Interviewer: The target is a BACK domain-containing protein from Onchocerca, possibly a single domain of it.

Target sequence: MKTMVLVELASQKTDALIQALIIVGSERSIFGGLMARQKIERIAAAKFQDIVQHKLFGSIPPIIFANIISRCDLHIEKEIDVVDAGIAWICQQEKSLISSALVFSRIRSAFLSRGDRNTIQERFKTLPNGEKARILIKYFIFNLN

Starting minibinder: MTKEEKFEEKFEKALEAFIKFVSKNGTKEDKKEYQRLFKRMIKAFIDGVDDAIDEVLEFIEKR

This is the structural model for those sequences.
Amino acid sequence: MKTMVLVELASQKTDALIQALIIVGSERSIFGGLMARQKIERIAAAKFQDIVQHKLFGSIPPIIFANIISRCDLHIEKEIDVVDAGIAWICQQEKSLISSALVFSRIRSAFLSRGDRNTIQERFKTLPNGEKARILIKYFIFNLN
Amino acid sequence: MTKEEKFEEKFEKALEAFIKFVSKNGTKEDKKEYQRLFKRMIKAFIDGVDDAIDEVLEFIEKR
């Protein structure tokens, strides 16, 4: 019942969508929240640029963010936009390495040009955990071919 | 520390050790195994189990 109201509000306003993403990520009951979680994640994928610009974007739980960027209907122009969103997510609220690894594991490196990969490496130099993130990307995502 | 924080910390340390090991000792011949262990660790973390940690640490110790 509260879940249906939460989904309806999330479809109408970005502030409500962000709060819904935080709420569904804090619940452990898969059966109790699965349909609501999937609906809210779908809305977030459709409005991805809106949530990335939100001041509470970094508060979205790692598994929820990973689910959003894994969707085939994610509304983005280029895969590097997903990487930039991940960097913004870390910058707004510092993340553990395992949480970052979860999110970065969902990036589709086949869609990243060599120039994109170089740009990403440069952008990671300025992050608090940037060296570990660069190693993770380099050895598990870009270059373990 | 909470139970959740201890769980996450176990994965944090294991992942750091694995990344350092692969960056220093990694070979192309073992690439599929590195990716398999990484994926195992991520799935275990999501599932709330820590069995992958022992596998990763054993891999590092034997290499």
């Amino acid at each position: 019942m509260k879940t249906m109201v939460l989904v309806e509000l999330a479809s109408q306003k970005t502030d409500a969508l962000i709060q819904a993403l935080i709420i569904v990520g804090s619940e452990r009951s898969i059966f109790g929240g699965l349909m609501a979680r999937q609906k809210i994640e779908r809305i977030a994928a459709a409005k991805f640029q809106d949530i990335v610009q939100h001041k509470l974007f970094g508060s979205i739980p790692p598994i929820i963010f990973a689910n959003i960027i894994s969707r085939c209907d994610l509304h983005i122009e280029k895969e590097i936009d997903v990487v930039d969103a991940g960097i913004a997510w870390i910058c707004q609220q510092e993340k553990s390495l395992i949480s970052s690894a979860l999110v970065f594991s969902r990036i589709r490196s086949a869609f990243l040009s060599r120039g994109d990969r170089n740009t990403i490496q440069e952008r990671f130099k300025t992050l608090p955990n940037g060296e570990k993130a660069r190693i993770l990307i380099k050895y598990f995502i870009f270059n373990l071919n | 520390m909470t139970k959740e924080e201890k769980f996450e910390e176990k994965f944090e340390k294991a992942l750091e050790a694995f990344i350092k090991f692969v960056s220093k000792n990694g070979t192309k011949e073992d690439k599929k195994e590195y990716q398999r262990l990484f994926k195992r660790m991520i799935k275990a973390f999501i599932d709330g189990v820590d069995d992958a940690i022992d596998e990763v640490l054993e891999f590092i110790e034997k290499r």

Designer: Every structure and outcome here comes from computer prediction, not from measurement.

Interviewer: The first mutant is Lys31→Glu/Ile46→Val. Binder Lys31 hydrogen-bonds to the target's Asn145, and Ile46 rests on its Ile63 and Leu102. What happens?

Designer: The pair is predicted to be beneficial and becomes the baseline. Glu31 forms a salt bridge with target Lys138 and lies against Tyr139, which binder Tyr34 and Gln35 now also reach. Val46 only grazes the target. Pairing opposite charges plausibly helps, though neither swap is tested alone.

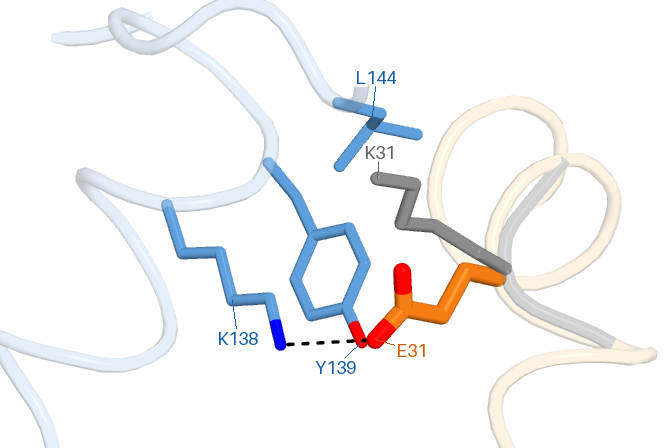
Lys31→Glu near target Lys138, Tyr139 and Leu144, with the old side chain gray, the new one orange and target residues blue. Throughout, dashed lines are the polar contacts of just the one model drawn; the text counts only contacts that most of the models share.

Interviewer: What about Phe38→Pro/Val46→Arg? Phe38 sits against the target's Leu136, Tyr139 and Phe140, while Val46 skims its Leu102 and Arg106.

Designer: Computed binding falls sharply, and no reliable complex emerges. Proline removes a large hydrophobic side chain and probably disrupts the binder's second helix, while Arg46 may repel target Arg106.

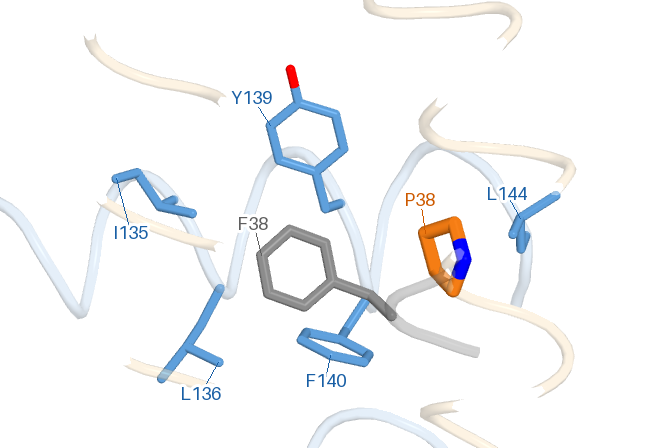
Phe38→Pro beside target Leu136, Tyr139 and Phe140.

Interviewer: And Glu12→Lys/Val22→Trp? Glu12 touches the target's Ser96 and Leu97 and hydrogen-bonds to the backbone of Leu97 and Ile98. Val22 meets target Tyr139.

Designer: This is predicted to be severely damaging, with the binder's placement left uncertain. Backbone NH groups at the start of a helix welcome a carboxylate, which lysine cannot imitate. Tryptophan may also be too bulky.

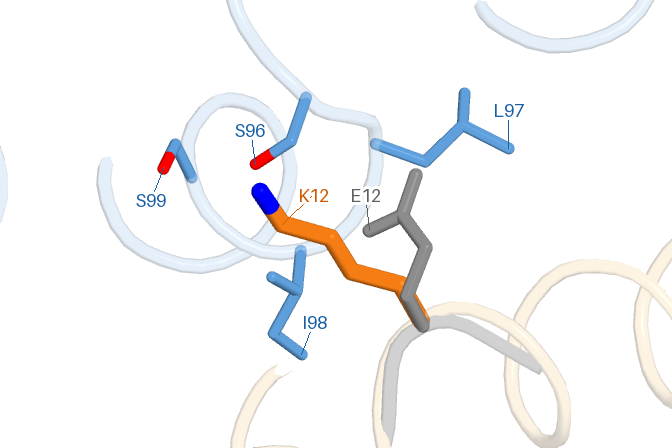
Glu12→Lys beside target Ser96, Leu97 and Ile98.

Interviewer: Glu16 lies against target Leu97 and forms a salt bridge with Lys132. How does Glu16→Phe/Val22→Leu fare, which also changes the contact with target Tyr139?

Designer: It is a far poorer predicted binder, without a dependable pose. Phenylalanine cannot make that salt bridge, and leucine might crowd Tyr139. Either could be responsible.

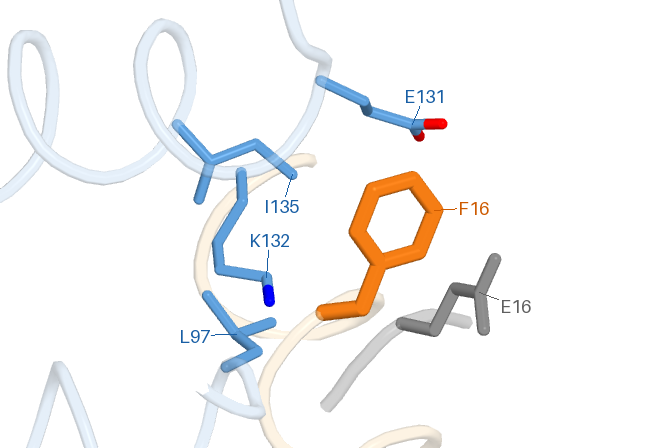
Glu16→Phe near target Leu97, Lys132 and Ile135.

Interviewer: Take Glu12→Arg/Lys32→Arg. Glu12 holds the target's backbone, while Lys32 just brushes its Leu144 and Asn145.

Designer: The modelled interface deteriorates badly, and no pose is convincing. I suspect position 12, where a positive charge again replaces the hydrogen-bond acceptor.

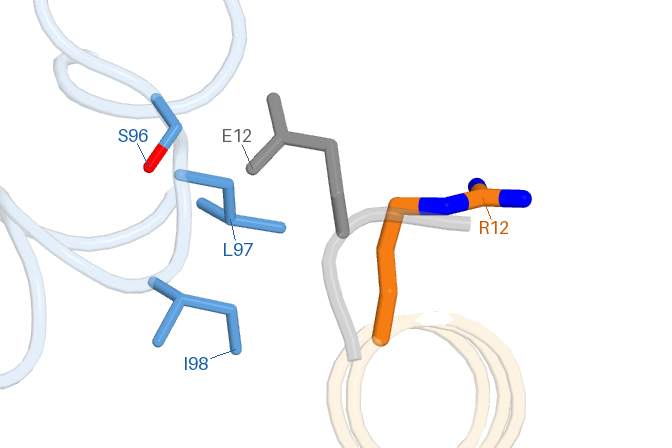
Glu12→Arg beside target Ser96, Leu97 and Ile98.

Interviewer: How about Glu4→Gln/Ile42→Val? Glu4 has no consistent contact, and Ile42 nestles against the target's Ala101, Leu102 and Phe140.

Designer: That is predicted to be strongly deleterious, and the complex cannot be placed with confidence. The contacts offer no clear explanation for such modest swaps costing so much.

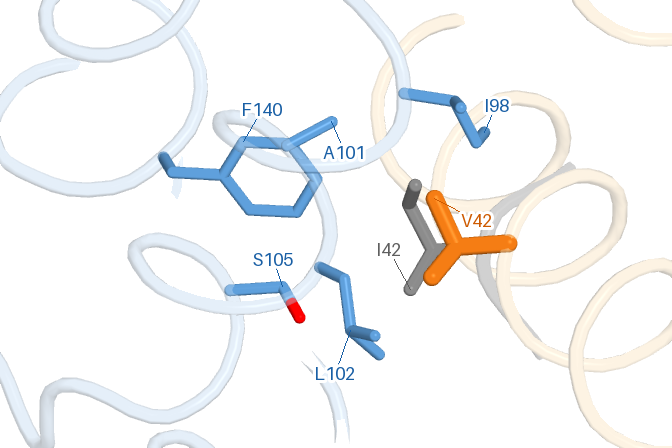
Ile42→Val among target Ala101, Leu102 and Phe140.

Interviewer: Now Ile42→Val/Phe45→Tyr. Ile42 occupies that same patch, and Phe45 leans on target Ile98.

Designer: Computed binding goes up, making this the baseline. Val42 keeps the isoleucine's partners, Tyr45 still covers Ile98, and binder Val46 settles onto target Leu102. The packing may fit together better, but the contacts change too little to say why. Evidently valine can work at 42, depending on the swap that accompanies it.

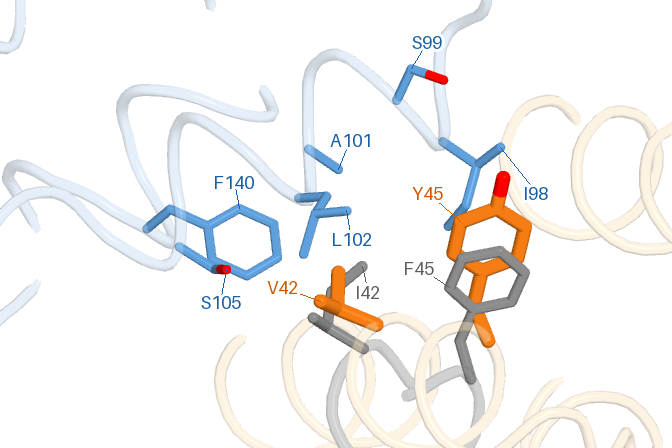
Ile42→Val/Phe45→Tyr near target Ile98, Ala101, Leu102 and Phe140.

Interviewer: What does Glu16→Asp/Phe38→Gln do? Glu16 pairs with the target's Lys132, and Phe38 now touches its Ile135, Leu136, Tyr139 and Phe140.

Designer: It is predicted to be very damaging and yields no trustworthy pose. A polar amide is probably a poor substitute for a ring in that greasy patch, and the shorter aspartate may not reach Lys132.

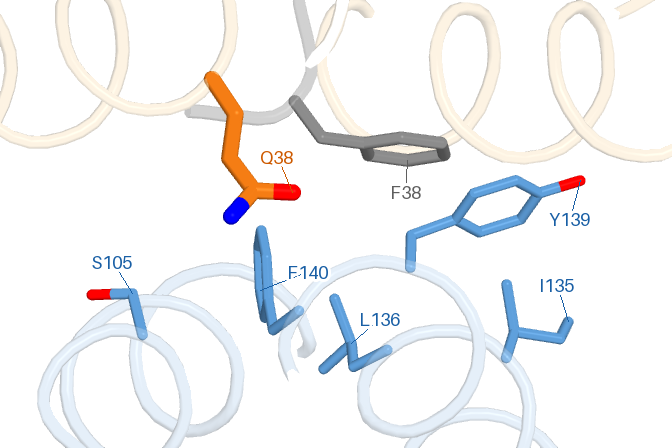
Phe38→Gln among target Ile135, Leu136, Tyr139 and Phe140.

Interviewer: Consider Lys32→Ala/Lys39→Arg. Lys32 has no lasting contact in this baseline, and Lys39 lies along target Phe140.

Designer: The result is predicted to be neutral, so the baseline stays. Ala32 remains clear of the target. Arg39 keeps the packing and hydrogen-bonds to the backbone of target Ser105 and Phe140. Extra hydrogen bonds need not pay, perhaps because water already satisfies those groups.

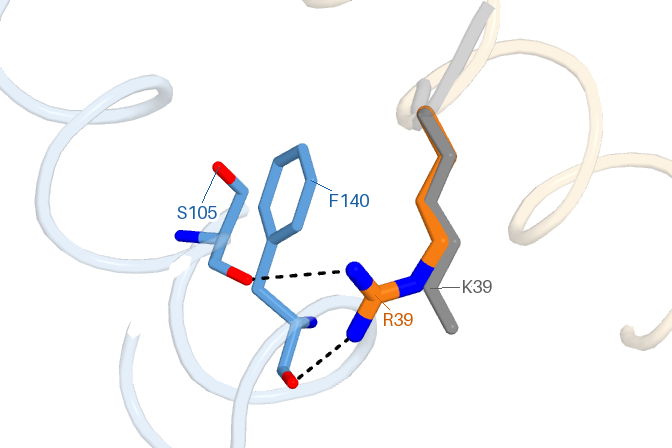
Lys39→Arg near target Ser105 and Phe140.

Interviewer: In Ser23→Met/Gly48→Pro, neither original residue steadily touches the target. What is the prediction?

Designer: Computed binding drops steeply, leaving no credible docking. Lost contacts cannot explain it. Gly48 lies in a binder loop, where rigid proline could distort the fold, and methionine adds bulk at the end of the first helix.

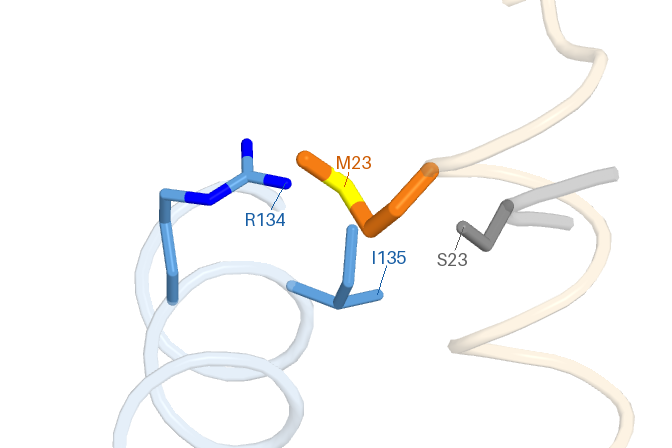
Ser23→Met near target Arg134 and Ile135.

Interviewer: And Lys32→Arg/Gln35→Asp? Lys32 is free, while Gln35 rests on target Tyr139 and hydrogen-bonds to the backbone of Tyr139 and Asn143.

Designer: This is a much poorer predicted binder. Arg32 finds no partner, and Asp35 hardly reaches Tyr139. The binder shifts, breaking its Glu16 salt bridge to target Lys132. A negative charge near backbone carbonyls may be unwelcome.

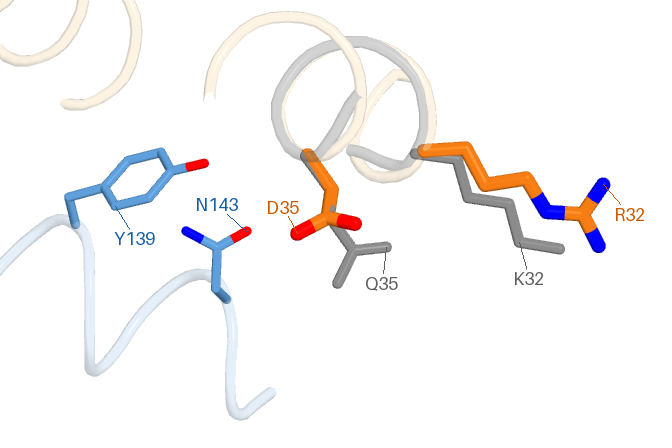
Lys32→Arg/Gln35→Asp with target Tyr139 and Asn143.

Interviewer: What of Glu4→Ala/Glu12→Asp? Glu4 makes no steady contact, and Glu12 bonds to the backbone of target Leu97 and Ile98.

Designer: Both are predicted to be tolerated, with no real gain, so the baseline stands. Ala4 barely meets target Glu27. Asp12 preserves the backbone bonds, suggesting that the carboxylate matters more than its reach.

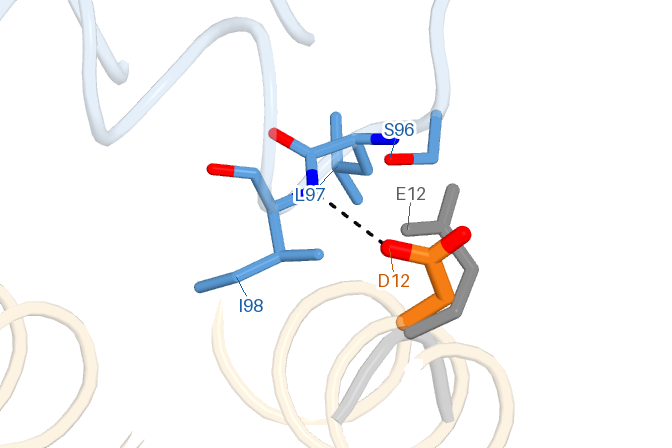
Glu12→Asp beside target Ser96, Leu97 and Ile98.

Interviewer: Then Glu12→Ser/Lys32→Ala, changing that same backbone partner and the unengaged lysine?

Designer: Computed binding goes down. Ser12 only grazes the target and loses the backbone bonds, although binder Glu8 picks up hydrogen bonds to target Ser96 and Ser99. Ala32 touches nothing and appeared in a neutral mutant, so serine is the likelier cause.

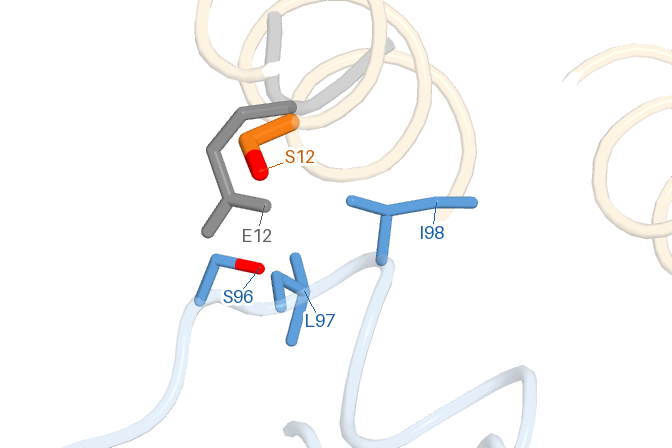
Glu12→Ser beside target Ser96, Leu97 and Ile98.

Interviewer: How does Glu4→Gln/Gln35→Ala do? Glu4 is unengaged, and Gln35 has those backbone bonds to target Tyr139 and Asn143.

Designer: The modelled interface is about as good as before, and the baseline is kept. Gln4 skims target Glu27. Ala35 gives up the bonds, while binder Glu31 gains one to Tyr139. Gln35 therefore looks dispensable, and the earlier trouble with aspartate probably involves more than lost bonds.

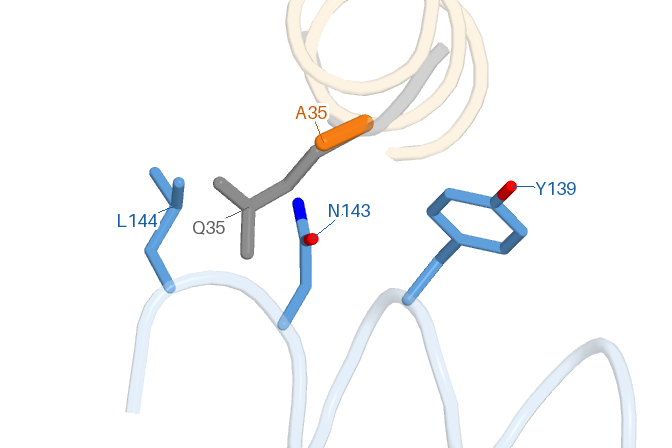
Gln35→Ala near target Tyr139, Asn143 and Leu144.

Interviewer: Next is Ile19→Val/Tyr45→Leu. Ile19 fits among the target's Leu97, Lys132, Ile135 and Leu136, and Tyr45 covers its Ile98.

Designer: The pair is predicted to be highly deleterious, with no secure pose. Both swaps shrink hydrophobic contacts, so staying nonpolar seems insufficient without the right size and shape.

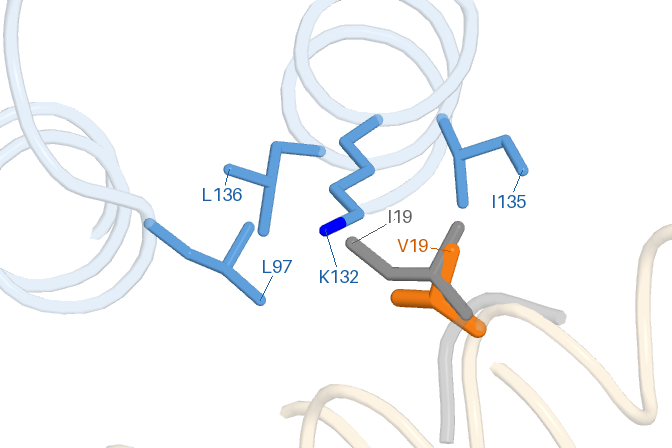
Ile19→Val among target Leu97, Lys132, Ile135 and Leu136.

Interviewer: Phe11→Tyr/Phe38→Tyr adds a hydroxyl to each ring. Phe11 touches target Ile98, and Phe38 fills the patch around target Leu136 and Phe140.

Designer: The modelled interface deteriorates greatly. Tyr11 still meets Ile98, and Tyr38 trades target Ile135 for Ala101. Binder Glu31 also loses its salt bridge to target Lys138. Burying a hydroxyl may be costly, though I cannot say which ring is responsible.

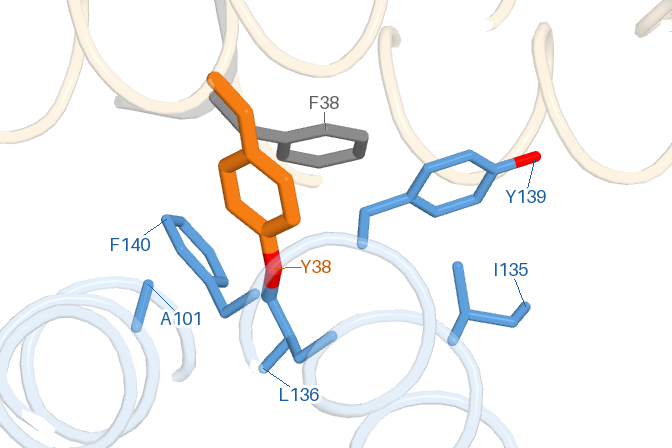
Phe38→Tyr among target Ala101, Leu136, Tyr139 and Phe140.

Interviewer: What about Glu31→Lys/Tyr45→His? Glu31 pairs with target Lys138, and Tyr45 sits on target Ile98.

Designer: Computed binding is far lower. Lys31 touches target Asn143 in place of the salt bridge, and His45 stays on Ile98. Undoing the charge pairing probably hurts, and a smaller, more polar ring may add to the loss.

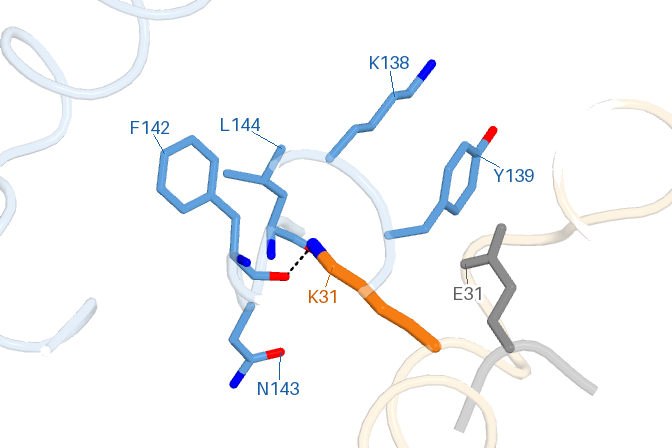
Glu31→Lys near target Lys138, Tyr139 and Asn143.

Interviewer: And Glu31→Met/Gln35→Asn, which alters the partner of target Lys138 and the residue bonded to target Tyr139 and Asn143?

Designer: A large loss in computed binding follows. Met31 lies against target Phe142, Asn35 scarcely touches Asn143, and the binder moves, separating its Glu16 from target Lys132. Since alanine is tolerated at 35, the missing charge at 31 is my main suspect.

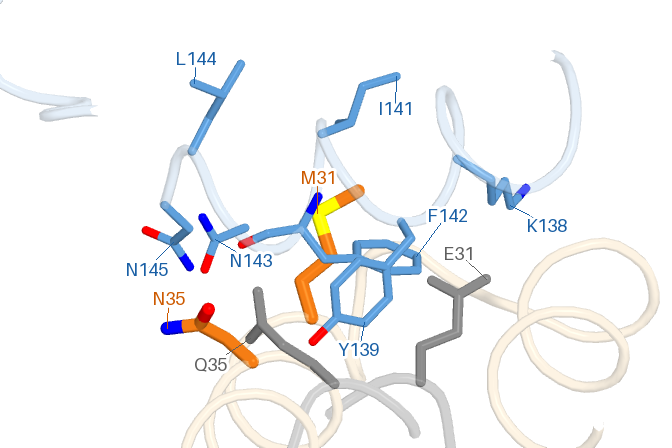
Glu31→Met/Gln35→Asn near target Lys138, Tyr139, Phe142 and Asn143.

Interviewer: How does Glu12→Gln/Glu31→Phe fare? One glutamate holds the backbone of target Leu97 and Ile98, the other target Lys138.

Designer: It is predicted to be heavily damaging. Gln12 keeps only the bond to Leu97, and Phe31 rests on target Tyr139 and Asn143 as the pose shifts. Neutral side chains apparently cannot replace this pair of charges.

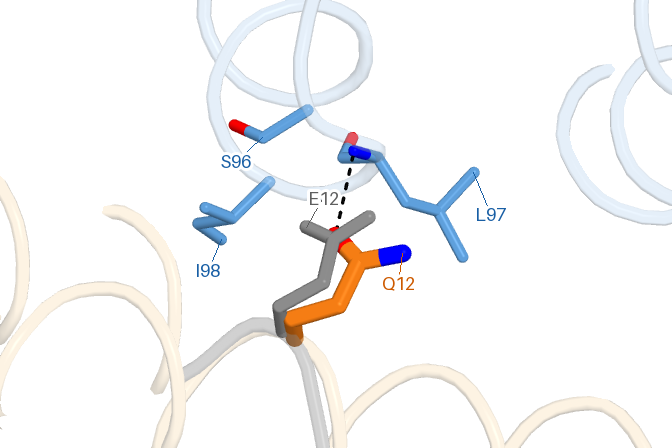
Glu12→Gln beside target Ser96, Leu97 and Ile98.

Interviewer: Which design comes out best overall?

Designer: The one carrying Lys31→Glu/Ile42→Val/Phe45→Tyr/Ile46→Val. It is a far better predicted binder than the start, with a confidently modelled interface.

Final sequence: MTKEEKFEEKFEKALEAFIKFVSKNGTKEDEKEYQRLFKRMVKAYVDGVDDAIDEVLEFIEKR

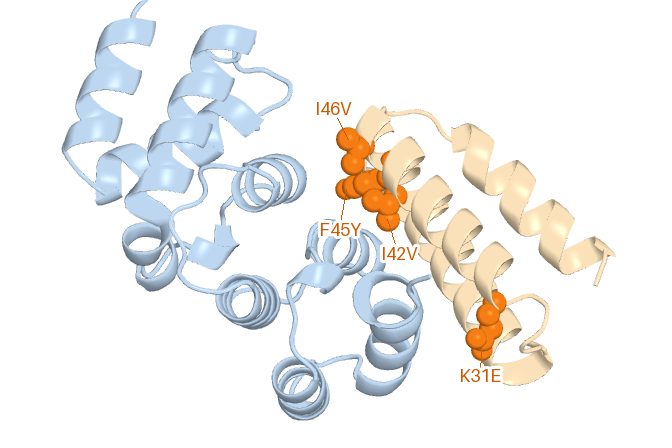
The final complex, with the target pale blue, the binder pale orange and side chains that differ from the start as orange spheres.

Interviewer: So what does this target want from a binder?

Designer: The predictions favor a closely fitted hydrophobic center flanked by acidic side chains, though paired swaps make each position's share uncertain. Binder Phe38 and Ile19 cover the patch around target Ile135 and Leu136. Phe11, Leu15 and an aromatic ring at 45 surround target Ile98, while valines at 42 and 46 meet target Leu102 and Val22 meets target Tyr139.

Around that center, the models prefer glutamate or aspartate at binder position 12 for the backbone of target Leu97 and Ile98, Glu16 for target Lys132, and Glu31 for target Lys138. Positions 4, 32 and 35 can take alanine, and 39 arginine. The predictions argue against removing or reversing the three acidic charges, putting polar groups at 38, enlarging 22, shrinking 19 and 45 together, shortening 35 to aspartate or asparagine, or introducing proline at 38 or 48.